Client: What chemical problem does this site on elongation factor 1-beta pose for an antibody?

Consultant: It puts a greasy patch, including a phenylalanine on a loop, beside a second loop rich in acidic residues. A binder has to cover the nonpolar surface while leaving the carboxylates either in water or with polar partners.

Client: Here is the target: MGEVAVQYKIMPDPDIEVNVDDLMNLLQNLDESLGKVHNVEKKPLAFGLMFIELHAVIEDAEGLIDKFEAEMSSIEGVGEIEVLGMGRLL

And here is the starting Fv: VH: QVQLVQSGAEVKKPGASVKVSCKASGYTFKYDFIHWVRQAPGQGLEWMGYIYPKRGTAKYNEKFRGKATMTSDTSASTAYMELSSLRSDDTAVYYCARTRLSELAMGYWGQGTTVTVSS VL: DIVMTQSPSTLSASVGDRVTITCKASQDVLDILAWYQQKPGKAPKLLISDADTLQSGVPSRFSGSGSGTEFTLTISSLQPDDFATYFCQQYYQLPLTFGQGTKLEIK

This is the structural model for those sequences.
Amino acid sequence: MGEVAVQYKIMPDPDIEVNVDDLMNLLQNLDESLGKVHNVEKKPLAFGLMFIELHAVIEDAEGLIDKFEAEMSSIEGVGEIEVLGMGRLL
Amino acid sequence: QVQLVQSGAEVKKPGASVKVSCKASGYTFKYDFIHWVRQAPGQGLEWMGYIYPKRGTAKYNEKFRGKATMTSDTSASTAYMELSSLRSDDTAVYYCARTRLSELAMGYWGQGTTVTVSS
Amino acid sequence: DIVMTQSPSTLSASVGDRVTITCKASQDVLDILAWYQQKPGKAPKLLISDADTLQSGVPSRFSGSGSGTEFTLTISSLQPDDFATYFCQQYYQLPLTFGQGTKLEIK
Repeated sequence: MGEVAVQYKIMPDPDIEVNVDDLMNLLQNLDESLGKVHNVEKKPLAFGLMFIELHAVIEDAEGLIDKFEAEMSSIEGVGEIEVLGMGRLL
Repeated sequence: QVQLVQSGAEVKKPGASVKVSCKASGYTFKYDFIHWVRQAPGQGLEWMGYIYPKRGTAKYNEKFRGKATMTSDTSASTAYMELSSLRSDDTAVYYCARTRLSELAMGYWGQGTTVTVSS
Repeated sequence: DIVMTQSPSTLSASVGDRVTITCKASQDVLDILAWYQQKPGKAPKLLISDADTLQSGVPSRFSGSGSGTEFTLTISSLQPDDFATYFCQQYYQLPLTFGQGTKLEIK
């Protein structure tokens, strides 16, 4: 019952030439039916590479977090996705 | 278990070339970065560059551009570094090291390859 | 290029001592800094990543701290196995650069 706040670390796929700002815009505009994106920031990773930190609120129901993560992974240029933190709301 | 095994020591004359190999085992080689780091006798560590084997993309420290050529053979799980036009100040131990997108510090190192350049 | 400067270059200490090695970056490297231990004839061994993250299998007497341009490696109670050369390394941007090293010697 309720919602879950999730903090993601999203690394661009090193095999795909992608503009990180374009990737951020695609993530910001995901269909809210799966989860609501509250914040999207790019941050330094290493070797001059960037990663994207994303905060989302997802309904705490079976399979919805997995579906949201699958939706993000389906975007061309998204590489690894790591959960940095997770917490229940109400 | 991840292991990086390098080719054996080399003794070369000035003007020659040498190709050092770094064979990876225990994992999928093409998704990681393979770095090359040199250490001259009694000196510190110097990063030379990396190769990303999946695409064969290499990034060089500008100091070594034209001296070093980094390549890989994903079917053999092996990275290579060729040093050309060897000089006596190329005498050093050469290490390969692995990083991956989830762990970008150099957690796994080869045993080192000693290259000696002398008349 | 980002210059990494370690101090001291050589440190003499006794078993049981608390020792601190410092590393200064010529520009901001955030927390994207590693510490390595190297013994003669051996490859470097990663101790600390991300300035303060202790690697698996590394004794808890080792710790790292700092961010930006100043970093420290601390050994809380020096053991015989800890006599070695220590390097910091920034991996924030290319080219990757190491500090010149700190040789930790038995007093």

How do they meet?

Consultant: Every structure and binding effect I describe is a computational prediction, not a measurement. Numbering runs sequentially along each chain, with no antibody scheme. Binder residues are marked heavy or light, and the rest are the target's.

Target F47 is surrounded by heavy F33, H35, Y50, T99 and L104 and light Y91, L94 and L96. The backbones of light Y91 and Y92 hydrogen-bond to its loop. Heavy Y52 and R55 lie against target D15 in the acidic loop.

Client: Choose one label for light I32F with light Y92E: beneficial, detrimental or neutral.

Consultant: Detrimental, by prediction. Light I32 in CDR-L1 rests on A46, and light Y92 in CDR-L3 bonds through its backbone to F47 and G48. The mutant cannot be placed reliably, so I can only infer that extra bulk or a new charge disturbs this edge. The start remains the incumbent, our best design so far.

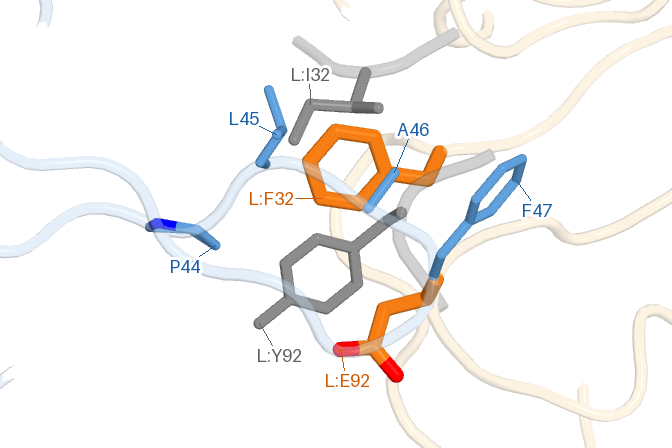
Light I32F and Y92E near target P44, A46 and F47, with old side chains gray, new ones orange and target residues blue. Only one of the repeated predictions is pictured each time, with dashes for its possible hydrogen bonds; the discussion ignores those that don't recur across predictions.

Client: Is binding lost with light Y91N plus light L94V?

Consultant: Yes, predicted binding declines. Both CDR-L3 residues touch F47, and light Y91 also covers A46. No dependable structure emerges, but the smaller side chains may leave the target ring less enclosed.

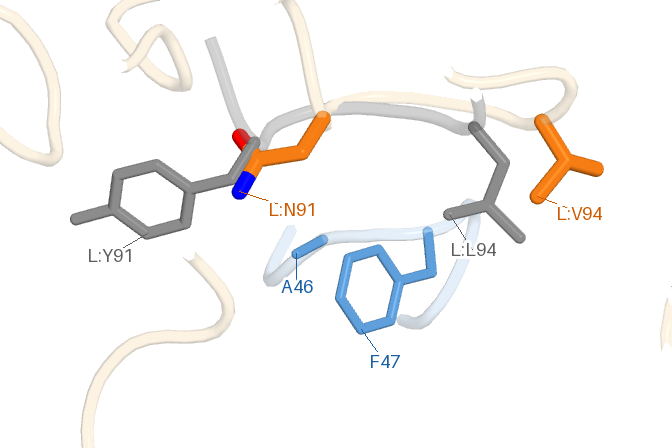
Light Y91N and L94V beside target A46 and F47.

Client: Suppose heavy R55N and light Y91W are introduced. What happens?

Consultant: Binding is expected to weaken greatly. Heavy R55 in CDR-H2 lies against D15, and light Y91 against A46 and F47. The new contacts are uncertain. Removing a positive charge near the acidic loop could hurt, as could crowding F47 with a larger ring.

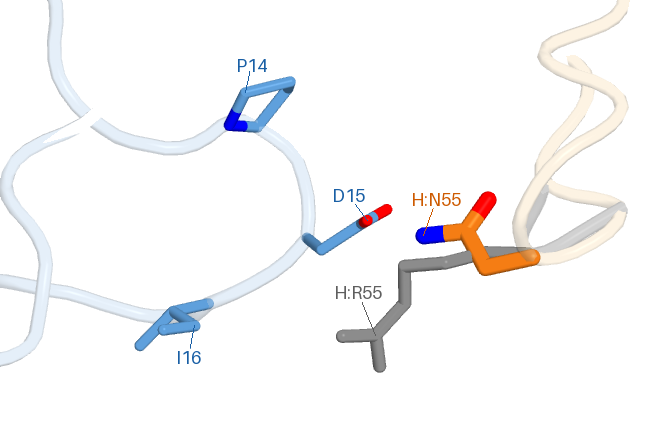
Heavy R55N near target P14, D15 and I16, with the mutant laid onto the earlier design's pose.

Client: Is heavy F33R with light L30R likely to be harmful?

Consultant: Yes, harmful in the prediction. Heavy F33 in CDR-H1 contacts F47, and light L30 in CDR-L1 contacts P44. Both swaps put a charge where a nonpolar contact stands, which is plausibly costly, though there is no trustworthy pose to confirm it.

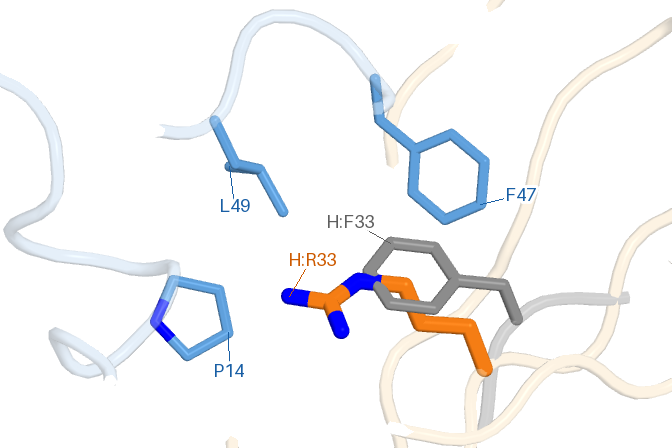
Heavy F33R near target P14, F47 and L49.

Client: Which label fits heavy E103D with light I32L?

Consultant: Detrimental, as computed. Heavy E103 in CDR-H3 has no stable target contact, while light I32 meets A46. Both swaps are conservative and the mutant's placement is unresolved, so the contacts don't explain the drop.

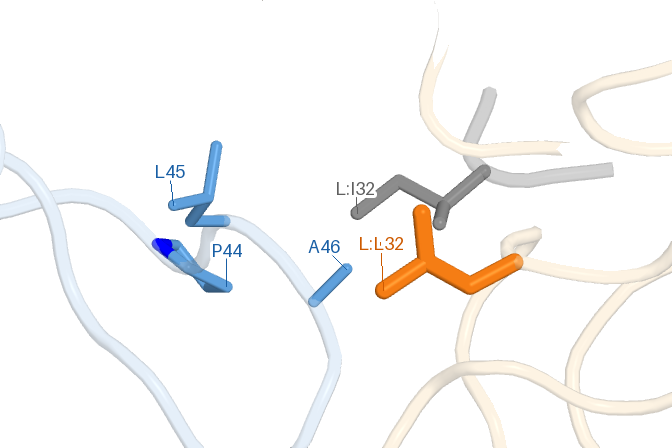
Light I32L beside target P44, L45 and A46.

Client: Do we lose binding with heavy R55E and light I32W?

Consultant: Yes, modelled binding falls sharply. An acid replaces the arginine next to D15, and a large ring replaces the isoleucine on A46. Repulsion and crowding are reasonable guesses, but the pose is uncertain and neither swap is isolated.

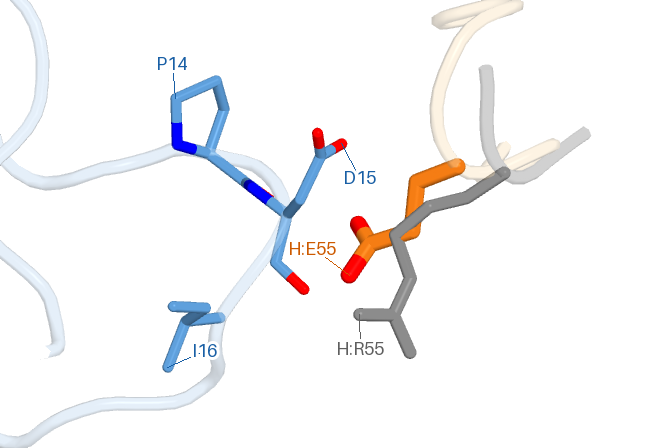
Heavy R55E near target P14, D15 and I16.

Client: What happens if heavy Y31N goes in alone?

Consultant: Little change is predicted. In this background, neither tyrosine nor asparagine at this CDR-H1 position holds a steady target contact. The start is still the incumbent.

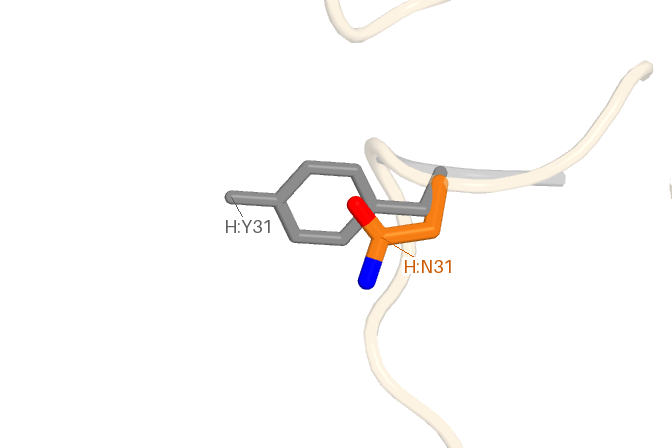
Heavy Y31N, with no target residue close enough to be drawn.

Client: Is heavy F33I with heavy K54V likely to hurt?

Consultant: No, it is predicted to be neutral. Heavy I33 keeps the F47 contact and adds P14, suggesting that a nonpolar side chain can serve without being aromatic. In CDR-H2, heavy K54 only grazes D15, and valine makes no lasting contact. Neither swap is kept.

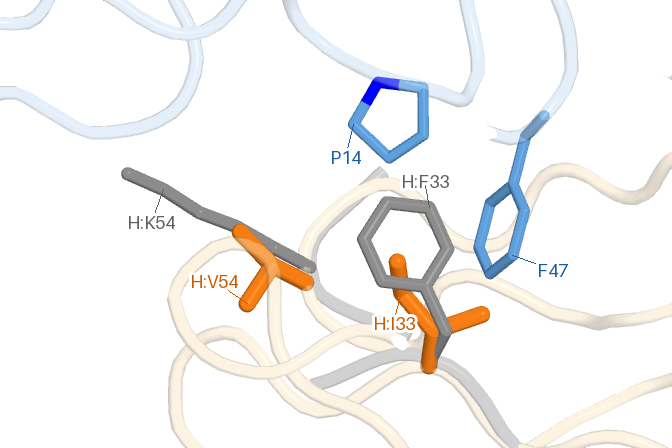
Heavy F33I and K54V with target P14 and F47, the old binder laid onto the new pose.

Client: Beneficial, detrimental or neutral: heavy T99M with light L94Y?

Consultant: Strongly detrimental, in the model. Heavy T99 in CDR-H3 and light L94 both line the space around F47. Larger replacements may overfill it, although the mutant has no reliable pose to show that.

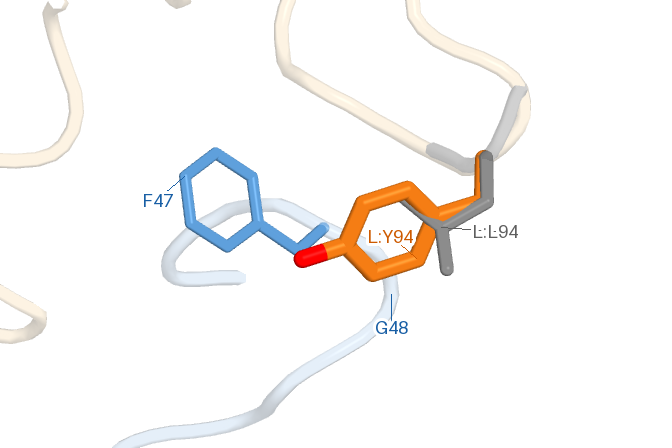
Light L94Y near target F47 and G48, with the mutant laid onto the earlier design's pose.

Client: Is binding lost with light Y92W plus light L94Y?

Consultant: Yes, predicted binding drops steeply. Light Y92 supplies backbone bonds to F47 and G48, and light L94 touches F47. Where the new rings sit is unclear. Both mutants carrying light L94Y fare very poorly, which casts suspicion on it without isolating it.

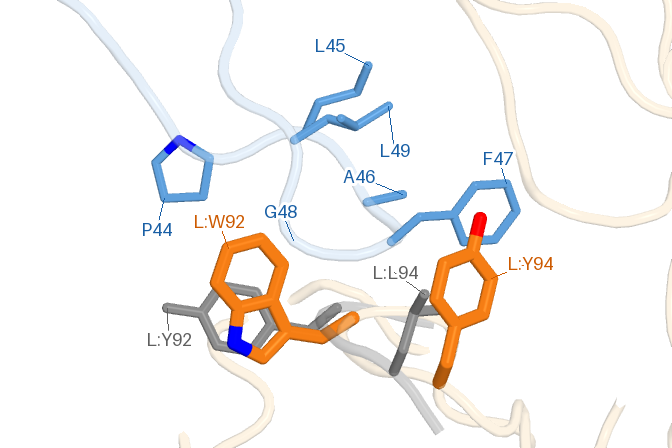
Light Y92W and L94Y along target residues P44 to L49.

Client: Suppose we introduce heavy K54S. What happens to binding?

Consultant: It is expected to improve. Where lysine only brushes D15, serine hydrogen-bonds to it. Heavy Y52 also gains a hydrogen bond to D15, and heavy R55 a salt bridge with E17, though heavy Y50 leaves F47. A short hydroxyl apparently suits this carboxylate better than a long, flexible cation. This mutant becomes the incumbent.

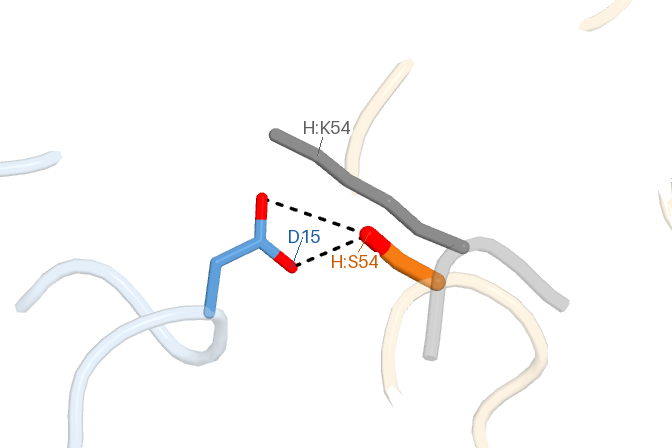
Heavy K54S beside target D15.

Client: Is heavy K30T with heavy L104P likely to be harmful?

Consultant: No, neutral as computed. Heavy position 30 in CDR-H1 has no steady contact either way. In CDR-H3, heavy P104 keeps A46 and F47 but gives up L45. Heavy L101 trades E80 for L45 and F47, and heavy Y50 regains F47, while heavy Y52 loses its D15 bond and light I32 leaves A46. Gains and losses may cancel, and the incumbent stays.

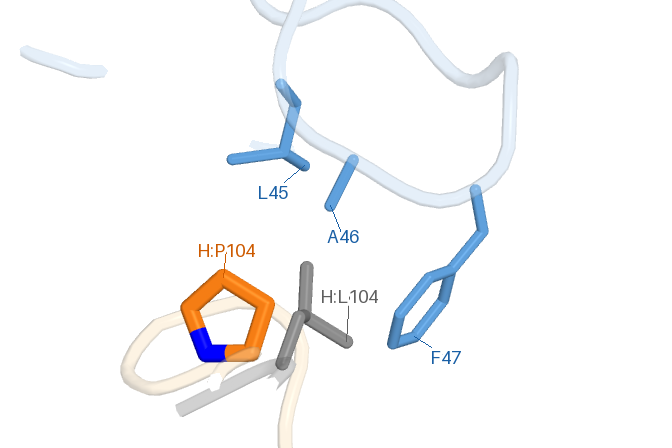
Heavy L104P beside target L45, A46 and F47.

Client: How would you label heavy Y31N with light L30D?

Consultant: Detrimental, by prediction. In this incumbent, heavy Y31 hydrogen-bonds to D13 and also touches P14, G79 and E80. Asparagine holds none of these, and light D30 only skims P44, where leucine sits against it. Heavy Y50 regains F47, but the heavy Y52 bond to D15 and the heavy R55 bridge to E17 disappear. Those losses may contribute, and the pair is not kept.

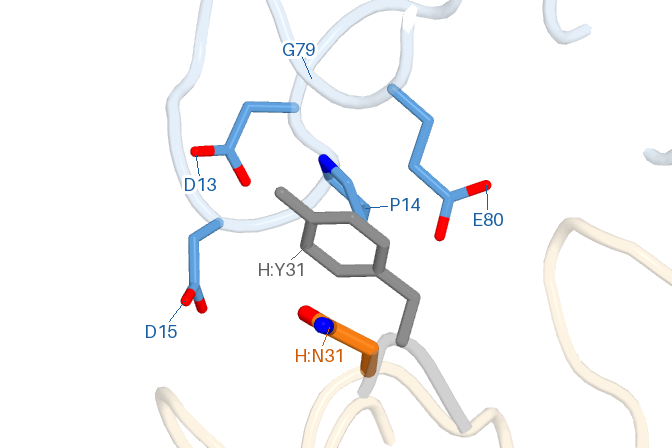
Heavy Y31N near target D13, P14, G79 and E80.

Client: Is binding lost with heavy Y31N plus heavy P53T?

Consultant: No, a gain is predicted. Heavy N31 again gives up the tyrosine's contacts, and the same bond and bridge go. Heavy position 53 in CDR-H2 has no steady contact before or after. However, heavy R55 gains a backbone hydrogen bond to D15, heavy F33 reaches P14 and heavy Y50 returns to F47, while light I32 leaves P44.

Replacing proline may let the loop settle differently, though that swap is never seen alone. The heavy Y31 contacts look dispensable here. Both swaps join the incumbent.

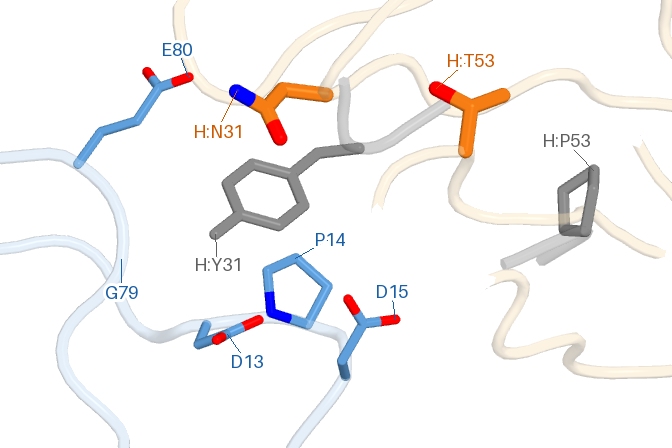
Heavy Y31N and P53T near target D13, P14, D15, G79 and E80.

Client: Suppose heavy L104P and light L30D go in together. What then?

Consultant: Modelled binding improves, and both are carried forward. Proline again keeps A46 and F47 while releasing L45, and light D30 makes only glancing contact with P44. Heavy L101 leaves E80 for L45, F47 and L49, plausibly better company for a leucine. Each swap also appears in an earlier pair that brings no gain, so partner and background seem to matter.

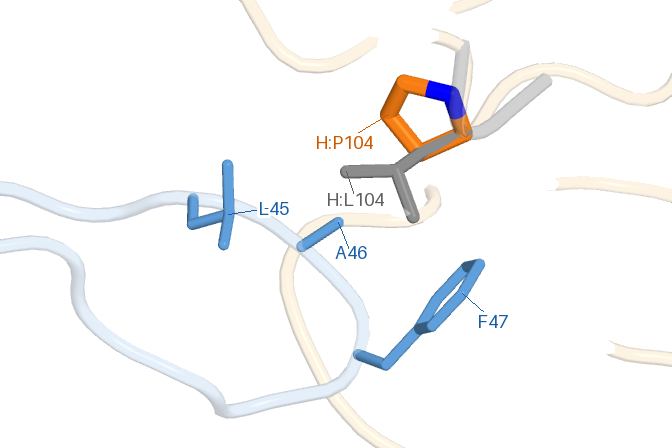
Heavy L104P with target L45, A46 and F47.

Client: Is heavy Y52S with light D30I likely to harm binding?

Consultant: Yes, harm is predicted. Heavy Y52 in CDR-H2 covers P14 and D15. Serine bonds to D15 instead, while heavy S54 and R55 lose their hydrogen bonds to it. Light I30 restores contact with P44, heavy R55 bridges to D13 and heavy T99 touches F47. I infer that these gains don't repay the lost ring and bonds. The incumbent stays.

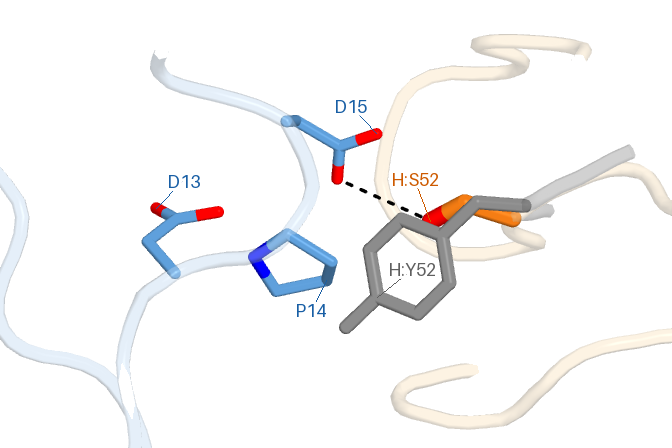
Heavy Y52S near target D13, P14 and D15.

Client: Which design comes out best overall?

Consultant: The one with heavy Y31N, P53T, K54S and L104P and light L30D. It is predicted to be far better than the start, and its interface is modelled with confidence.

Its sequence is: VH: QVQLVQSGAEVKKPGASVKVSCKASGYTFKNDFIHWVRQAPGQGLEWMGYIYTSRGTAKYNEKFRGKATMTSDTSASTAYMELSSLRSDDTAVYYCARTRLSEPAMGYWGQGTTVTVSS VL: DIVMTQSPSTLSASVGDRVTITCKASQDVDDILAWYQQKPGKAPKLLISDADTLQSGVPSRFSGSGSGTEFTLTISSLQPDDFATYFCQQYYQLPLTFGQGTKLEIK

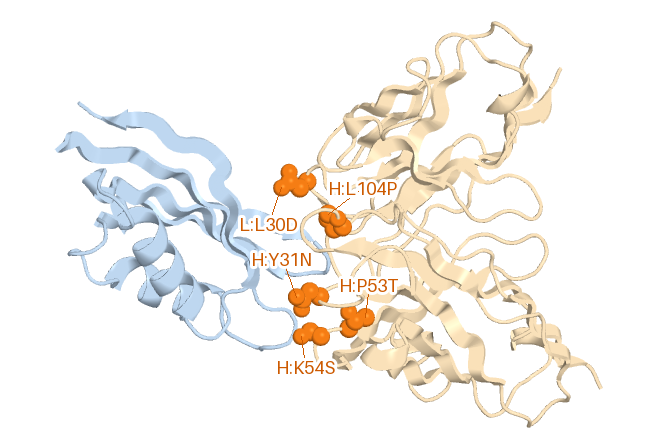
The whole final complex, with the target pale blue, the binder pale orange and side chains that differ from the start as orange spheres.

Client: So what does this target want from a binder?

Consultant: The predictions favor a close, largely nonpolar enclosure for F47, built from heavy F33, H35, Y50, L101 and P104 and light Y91, L94 and L96. Heavy L101 extends that cover over M11, P14, L45 and L49. The backbones of light Y91 and Y92 hold the F47 loop, while light I32 and Y92 rest on P44.

At the acidic loop, they favor hydrogen-bond partners for D15: short hydroxyls at heavy S54 and T57, plus a backbone bond involving heavy R55. The heavy Y52 ring lies over P14 and D15, and heavy K59 supplies a positive charge for E17.

They lean against larger rings at light 32, 91 and 94, shrinking light 91 and 94 together, a charge at heavy 33 or light 92, and giving up heavy Y52 or R55. All those cautions come from paired swaps, so each is an inference about its position.